# Editing a nanobody against an XRE family transcriptional regulator

The target is an XRE family transcriptional regulator: MNSKKLTAEELTEKQEKVKAWLHILDKIYGVKMNVFSKAIGIHNQNLHNFRKGKRGLTEEKTILLEKVIVLKYGRLLMLEDREYESISK

The starting nanobody, numbered sequentially rather than by an antibody scheme: QVQLQESGGGLVQAGGSLRLSCAASAAINDNYLMGWYRQAPGKERAAAAAALGEDQTVAADSVKGRFTISRDNAKNTVYLQMNSLKPEDTAVYYCAARDLYRPGYQYWGQGTQVTVSS

Modelled complex:
Amino acid sequence: MNSKKLTAEELTEKQEKVKAWLHILDKIYGVKMNVFSKAIGIHNQNLHNFRKGKRGLTEEKTILLEKVIVLKYGRLLMLEDREYESISK
Amino acid sequence: QVQLQESGGGLVQAGGSLRLSCAASAAINDNYLMGWYRQAPGKERAAAAAALGEDQTVAADSVKGRFTISRDNAKNTVYLQMNSLKPEDTAVYYCAARDLYRPGYQYWGQGTQVTVSS
């Protein structure tokens, strides 16, 4: 319901946070990225390009992606301190 | 430097409640994911609950419905409300601040003991 528009800086910060979460889910937990592209209604290539920094997502898609990640995988993300130690610092 | 101080631990009977507090420096609430982790004797430290953003929280399945994380931004304090406690919840509870932008960078409190008797 809260539809306050993000500033460009706020949107960029959220996008970098979401990309970091996707990296962890992909590389540590083996979650397939097409789960997220399907959930937010974008093509797989657009999500791939977003993750590589080649394009952005709209504010709407960014917020939806954040919410999907938290809802479905927040419990994995909260475990990441042990995974950091086993991967690298 | 980030400093975290837990308080509120103690001895409680099974079925009881306890509220843990974690006071953090002002910078920690703006830039870090705040969470509660616990380590029972002989076990690896495990996540209990986390605040993943300004208004999003998660809890481990083992405590979901019983533990609630919350925050008071004015006081830079994070709380863990622990209800319906079980002997299995006996552990040292740690508050942690994990850098949202630099995975692997995190700060830990010294821990507070929670002991749940049957």
């Amino acid at each position: 319901m809260n539809s306050k528009k993000l500033t460009a800086e706020e949107l960029t910060e959220k996008q970098e946070k979401v990309k970091a979460w996707l990296h962890i889910l992909d590389k540590i937990y083996g979650v397939k990225m097409n789960v997220f592209s399907k959930a937010i209604g974008i093509h797989n290539q657009n999500l791939h390009n977003f993750r590589k920094g080649k394009r952005g997502l709209t504010e709407e898609k960014t917020i939806l992606l954040e919410k999907v990640i938290v809802l479905k995988y927040g419990r994995l993300l909260m475990l990441e301190d042990r995974e950091y130690e086993s991967i690298s610092k | 430097q980030v400093q975290l101080q837990e308080s509120g631990g103690g001895l409680v009977q099974a079925g009881g409640s306890l509220r843990l507090s974690c006071a953090a420096s002002a910078a920690i609430n703006d830039n870090y994911l705040m969470g509660w982790y616990r380590q029972a004797p002989g076990k690896e430290r495990a996540a209990a609950a986390a605040a993943l953003g300004e208004d999003q929280t998660v809890a481990a399945d083992s405590v979901k419905g019983r533990f609630t994380i919350s925050r008071d931004n004015a006081k830079n304090t994070v709380y863990l409300q622990m209800n319906s406690l079980k002997p299995e919840d006996t552990a040292v509870y740690y508050c942690a601040a994990r850098d949202l932008y630099r995975p692997g960078y995190q700060y830990w409190g010294q821990g507070t003991q929670v002991t749940v008797s049957s």

All structures and binding effects described here, however plausible, are computed predictions and not measurements.

## 1. What do Q56F and P103I do together?

Q56F in the binder's CDR2 loop and P103I in its CDR3 loop come out behind the starting design in the prediction. One trades a polar amide for an aromatic ring, and the other replaces a rigid proline with a branched hydrocarbon. Neither design can be placed reliably on the target, so contacts cannot explain the result. The starting design remains the parent, the best design so far and the one that receives the next edits.

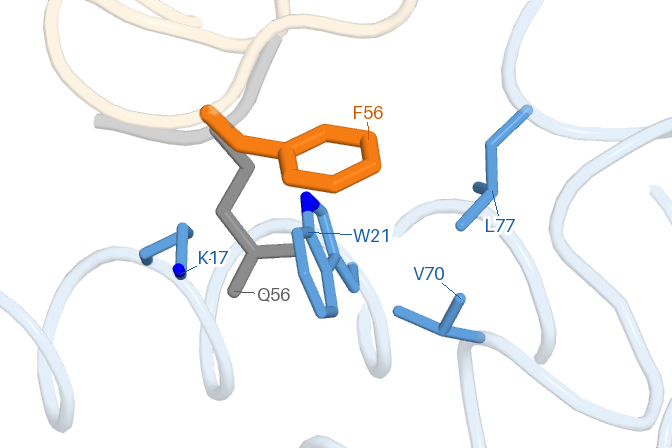
Q56F near target Lys17, Trp21, Val70 and Leu77, with the old binder laid onto the new pose (old side chain gray, new one orange, target residues blue). Dashes in these pictures mark polar contacts in a single prediction; the text follows the consensus of the predictions, so the two can differ.

## 2. How does CDR2 respond to L52D and A59L?

The calculation disfavors L52D with A59L. Binder position 52 goes from hydrophobic to negatively charged, while position 59 gains bulk. The binding mode is still uncertain, and the cost cannot be assigned to either edit.

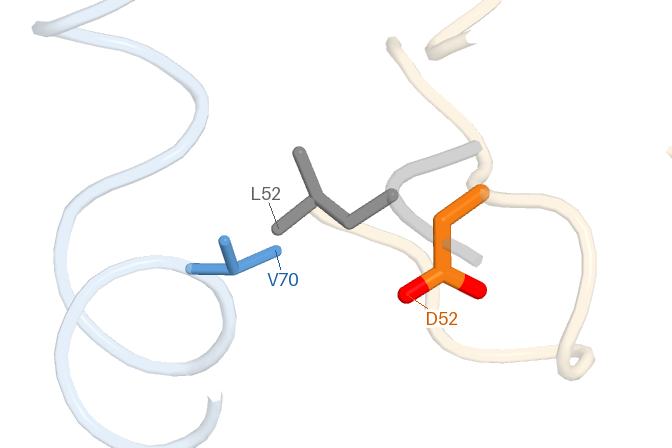
L52D beside target Val70, with the old binder laid onto the new pose.

## 3. What about R98M and L100V in CDR3?

Computed binding goes down with R98M and L100V. The loop loses a positive charge and has one hydrophobic side chain shortened. Again there is no dependable model of the complex to show which change matters.

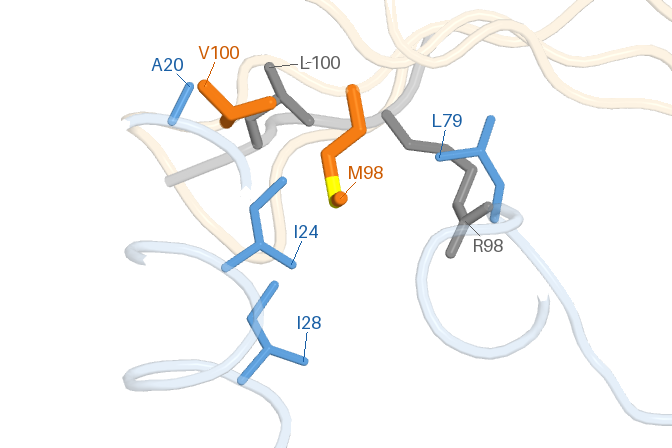
R98M and L100V near target Ala20, Ile24, Ile28 and Leu79, with the old binder laid onto the new pose.

## 4. What does a ring at position 106 do?

Q106F, in CDR3, comes out ahead in the prediction and becomes the parent. The nanobody now has a well-defined position on the target, with its Phe106 just brushing target Leu79 and Glu80. Such light contact hardly explains the gain, though the ring may help the loop settle into a suitable shape.

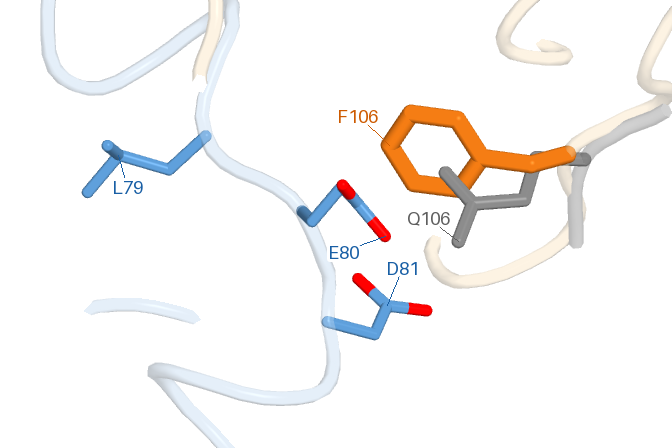
Q106F beside target Leu79, Glu80 and Asp81, with the old binder laid onto the new pose.

## 5. And a ring at position 102?

R102F is disfavored by the calculation. The parent's Arg102, in CDR3, makes no lasting contact with the target, yet the variant's placement becomes uncertain. Contacts offer no explanation; perhaps this position faces water and suits a charged side chain.

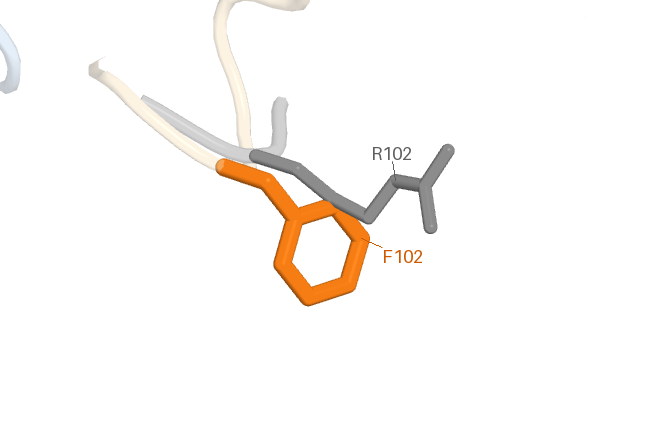
R102F, with no target residue close enough to be drawn.

## 6. How do Y101N and G104F affect CDR3?

With Y101N and G104F, the variant falls far behind in the prediction. In the parent, Tyr101 rests against target Ala20, and Gly104 grazes target Ile28 and Asp81. The variant has no settled binding mode. Losing the tyrosine contact could contribute, as could putting a bulky ring where glycine allowed a close approach.

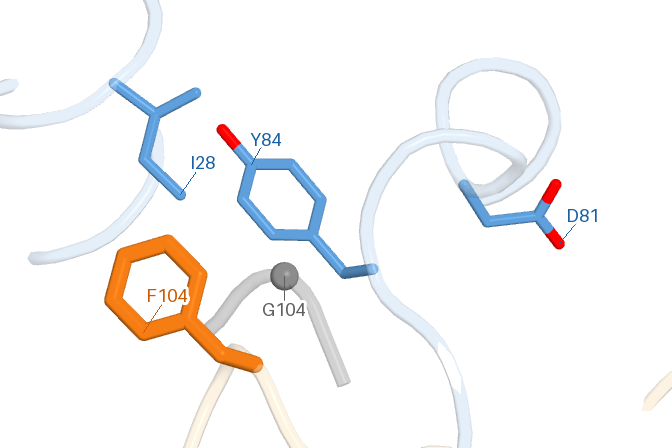
G104F near target Ile28, Asp81 and Tyr84.

## 7. What happens with R98L and F106Q?

R98L with F106Q sends computed binding sharply down. The parent's Arg98 forms a salt bridge with target Asp81 and hydrogen bonds with target Tyr29 and the backbone of target Leu77. A leucine side chain can make none of these, and the variant loses its clear placement. However, F106Q also undoes the earlier gain, so R98L cannot take all the blame.

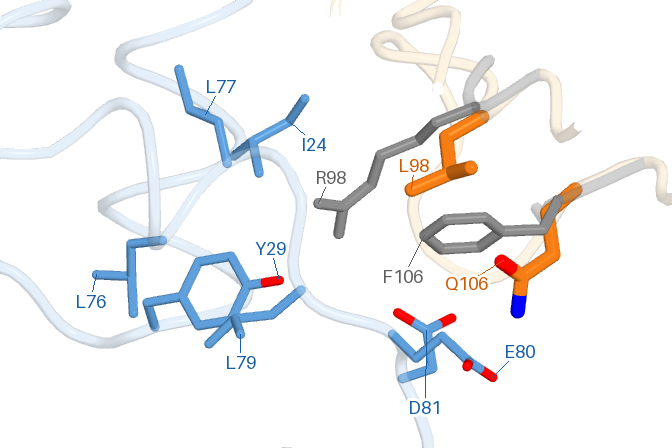
R98L and F106Q laid onto the parent's pose, near target residues including Tyr29, Leu77, Glu80 and Asp81.

## 8. What do leucines at 104 and 106 change?

The calculation strongly disfavors G104L with F106L. Both CDR3 positions meet the target only lightly in the parent, Gly104 at target Ile28 and Asp81, and Phe106 at target Leu79 and Glu80. The variant cannot be positioned with any certainty. A second large loss involving Gly104 suggests that its small size or flexibility matters, although neither variant changes it alone.

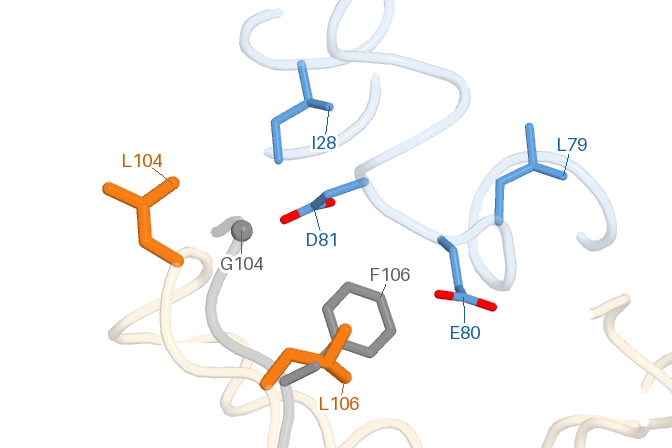
G104L and F106L laid onto the parent's pose, near target Ile28, Leu79, Glu80 and Asp81.

## 9. How does position 58 take a negative charge?

V58D, in CDR2, comes out far behind in the prediction. The parent's Val58 sits against target Gly74 and Met78, whereas the variant finds no reliable fit. That surface suits a small nonpolar side chain, and aspartate would probably have to shed water there without adequate compensation.

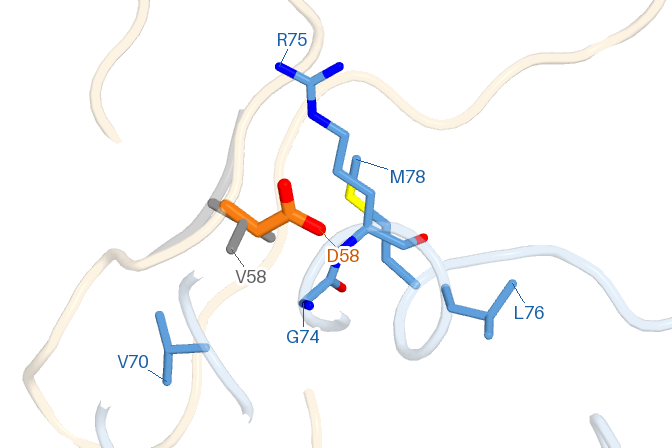
V58D laid onto the parent's pose, near target Val70, Gly74, Arg75, Leu76 and Met78.

## 10. What if F106Q is paired with lysine at 98?

R98K with F106Q leaves computed binding about level, and the parent stays. Binder Lys98 keeps the salt bridge to target Asp81 and hydrogen-bonds to the target backbone at Leu77 and Leu79, though not to target Tyr29. Binder Gln106 skims target Glu80 and Asp81. Elsewhere, binder Pro103 loses contact with target His23, and binder Asp55 no longer sits close to the like charge of target Glu66.

This variant differs from the seventh only in having lysine instead of leucine at 98, which argues for a positive hydrogen-bond donor there. With lysine present, Phe106 appears dispensable.

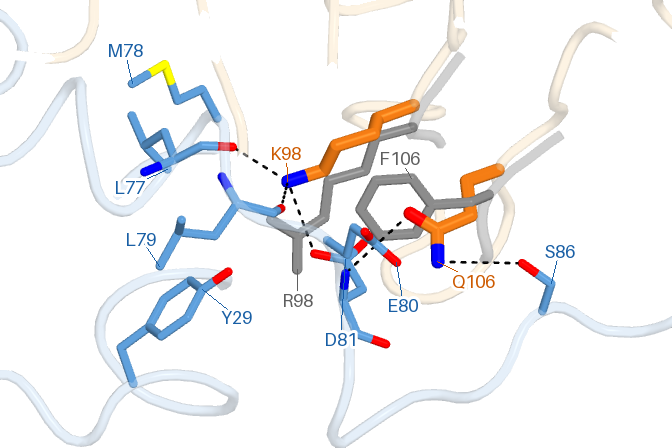
R98K and F106Q among target residues including Tyr29, Leu77, Leu79, Glu80 and Asp81.

## 11. What comes of combining G53D and P103V?

Computed binding goes up by a wide margin with G53D and P103V, and both join Q106F in the new parent. In CDR2, Gly53 only just reaches target Lys17, while Asp53 lies against it and forms a salt bridge, despite the nearby negative charge of target Glu66. In CDR3, Val103 keeps proline's contacts with target His23 and Ile28 but drops the one with target Ile24.

The binder also gains hydrogen bonds to the target's backbone, from Arg98 to target Leu79 and from Tyr101 to target Glu16, and its Asp55 is no longer near target Glu66. The salt bridge is an appealing explanation, but replacing proline may also let CDR3 sit better, and the two effects cannot be separated.

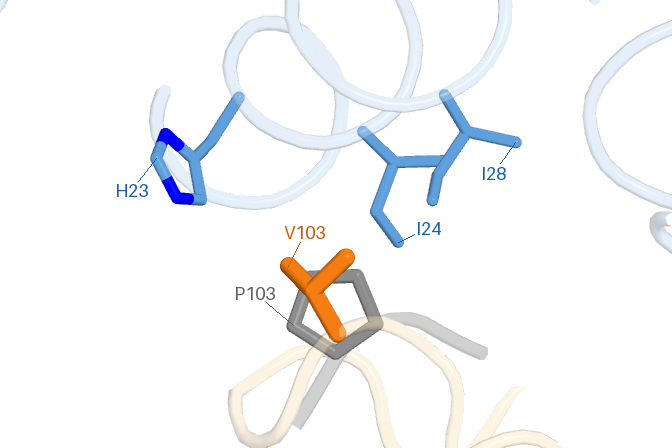
P103V beside target His23, Ile24 and Ile28.

## 12. How does CDR2 fare with L52Y and A59G?

L52Y with A59G is heavily disfavored by the calculation. The parent's Leu52 nestles among target Trp21, Val70 and Leu77, while its Ala59 lightly meets target Arg75 and Met78. The variant's binding mode is unresolved. Tyrosine may be too large or polar for that hydrophobic patch, though glycine could also loosen the loop.

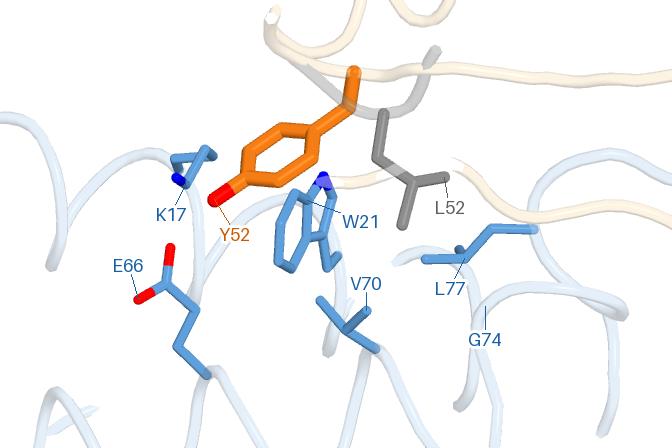
L52Y laid onto the parent's pose, near target residues including Trp21, Val70 and Leu77.

## 13. Does the length of the acid at 53 matter?

It appears to, since D53E drops far behind in the prediction. The parent's Asp53 pairs with target Lys17 close to target Glu66, and the variant has no trustworthy placement. Because the charge is unchanged, geometry is the likely cause: an extra methylene could misalign the salt bridge or bring the two acids closer.

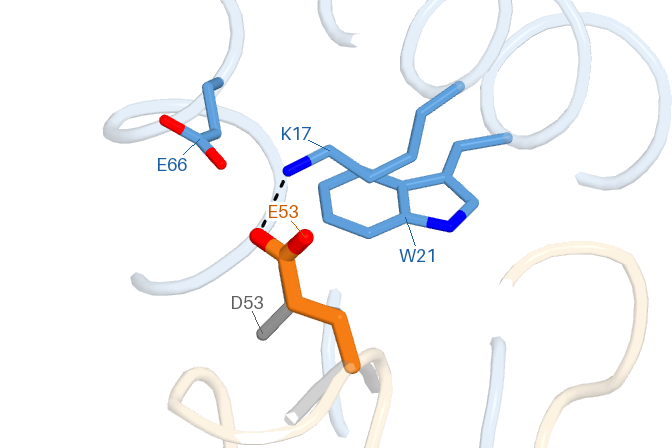
D53E near target Lys17, Trp21 and Glu66.

## 14. What is the effect of Q56Y and G104R?

Together, Q56Y and G104R bring computed binding steeply down. The parent's Gln56 hydrogen-bonds to target Glu66 and leans on target Val70, while its Gly104 brushes target Asp81. Arginine might seem a natural partner for that acid, but no reliable complex emerges to support the pairing. Crowding at either binder position could be responsible.

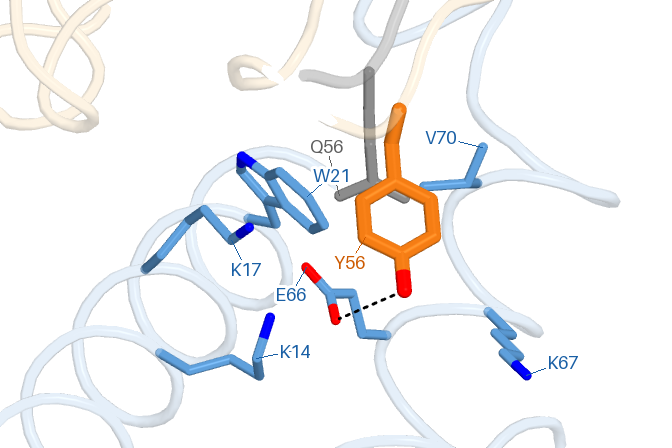
Q56Y among target residues including Lys17, Trp21, Glu66 and Val70.

## 15. Where do L33I and Y101R lead?

The calculation favors L33I with Y101R, and this variant becomes the parent. In CDR1, Leu33 presses against target Leu77 and Met78, whereas Ile33 only grazes target Trp21 and Leu77. In CDR3, Tyr101 contacts target Ala20 and hydrogen-bonds to the backbone of target Glu16, while Arg101 has no consistent partner. Both positions lose contact, so the contacts do not explain the gain.

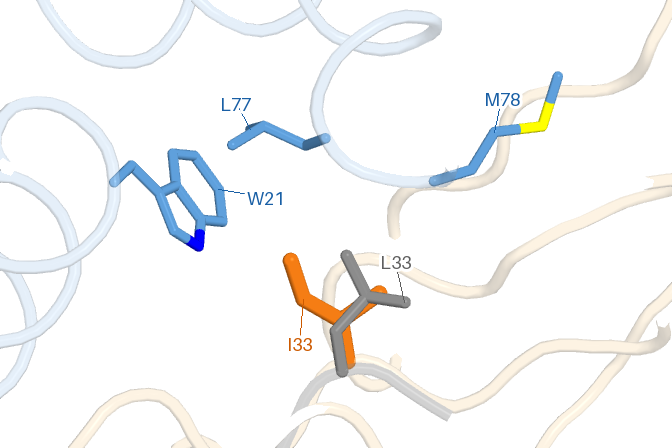
L33I beside target Trp21, Leu77 and Met78.

## 16. What does proline do at position 100?

L100P comes out far behind in the prediction. The parent's Leu100, in CDR3, lies against Ala20 and Trp21 on a target helix, and the variant loses its defined placement. Proline probably covers less of this nonpolar surface, and its constrained backbone may reshape the loop.

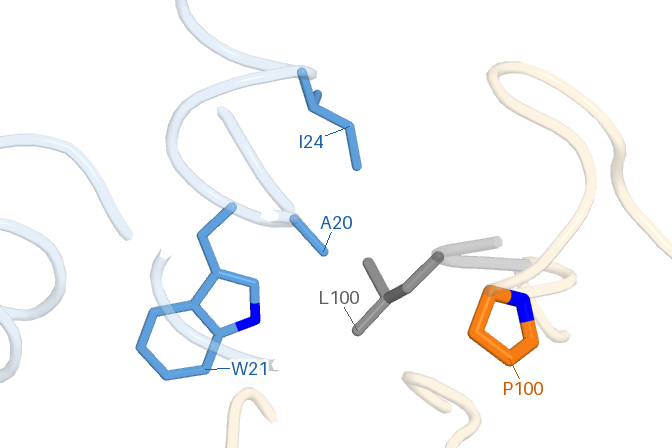
L100P laid onto the parent's pose, near target Ala20, Trp21 and Ile24.

## What does this target want from a binder?

The best design overall is variant 15, which carries L33I, G53D, Y101R, P103V and Q106F and comes out far ahead of the start in the prediction.

Its sequence is: QVQLQESGGGLVQAGGSLRLSCAASAAINDNYIMGWYRQAPGKERAAAAAALDEDQTVAADSVKGRFTISRDNAKNTVYLQMNSLKPEDTAVYYCAARDLRRVGYFYWGQGTQVTVSS

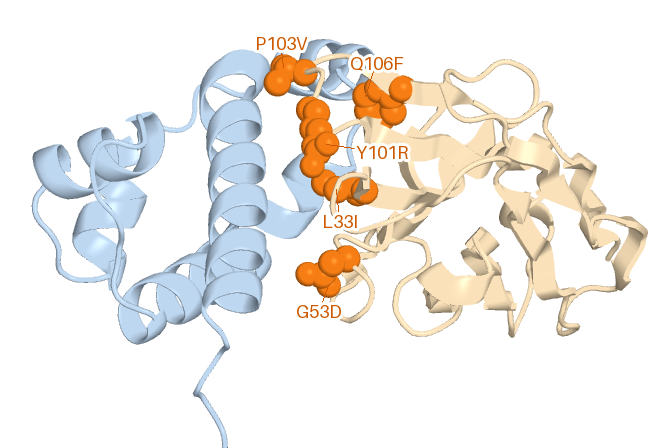
The final complex, with the target pale blue, the binder pale orange and the side chains that differ from the start as orange spheres.

The predictions favor medium-sized hydrophobic side chains against the target's helices. Binder Leu52 meets target Trp21, Val70 and Leu77, binder Val58 meets target Gly74, Arg75 and Met78, and binder Leu100 meets target Ala20 and Trp21. Binder Val103 adds contact with target His23 and Ile28.

Around these, the calculation prefers well-placed polar groups on the binder: arginine or lysine at 98 for target Asp81 and the nearby backbone, and aspartate rather than glutamate at 53 for target Lys17. Binder Gln56 supplies a hydrogen bond to target Glu66, and binder Phe106, against target Glu80, is favored over glutamine when 98 is arginine.

The binder's framework also takes part in the model, though no edit tests it. Its Tyr37 and Ala47 contact target Met78, its Arg45 and Trp108 engage target Glu80, and its Asp61 pairs with target Arg75.

The clearest things to avoid in the binder, according to the predictions, are aspartate at 58, proline at 100, glutamate at 53 and, less severely, phenylalanine at 102. Replacing Leu52, Gln56 or Gly104, or removing the charge at 98, also looks unfavorable, although that evidence comes only from paired edits.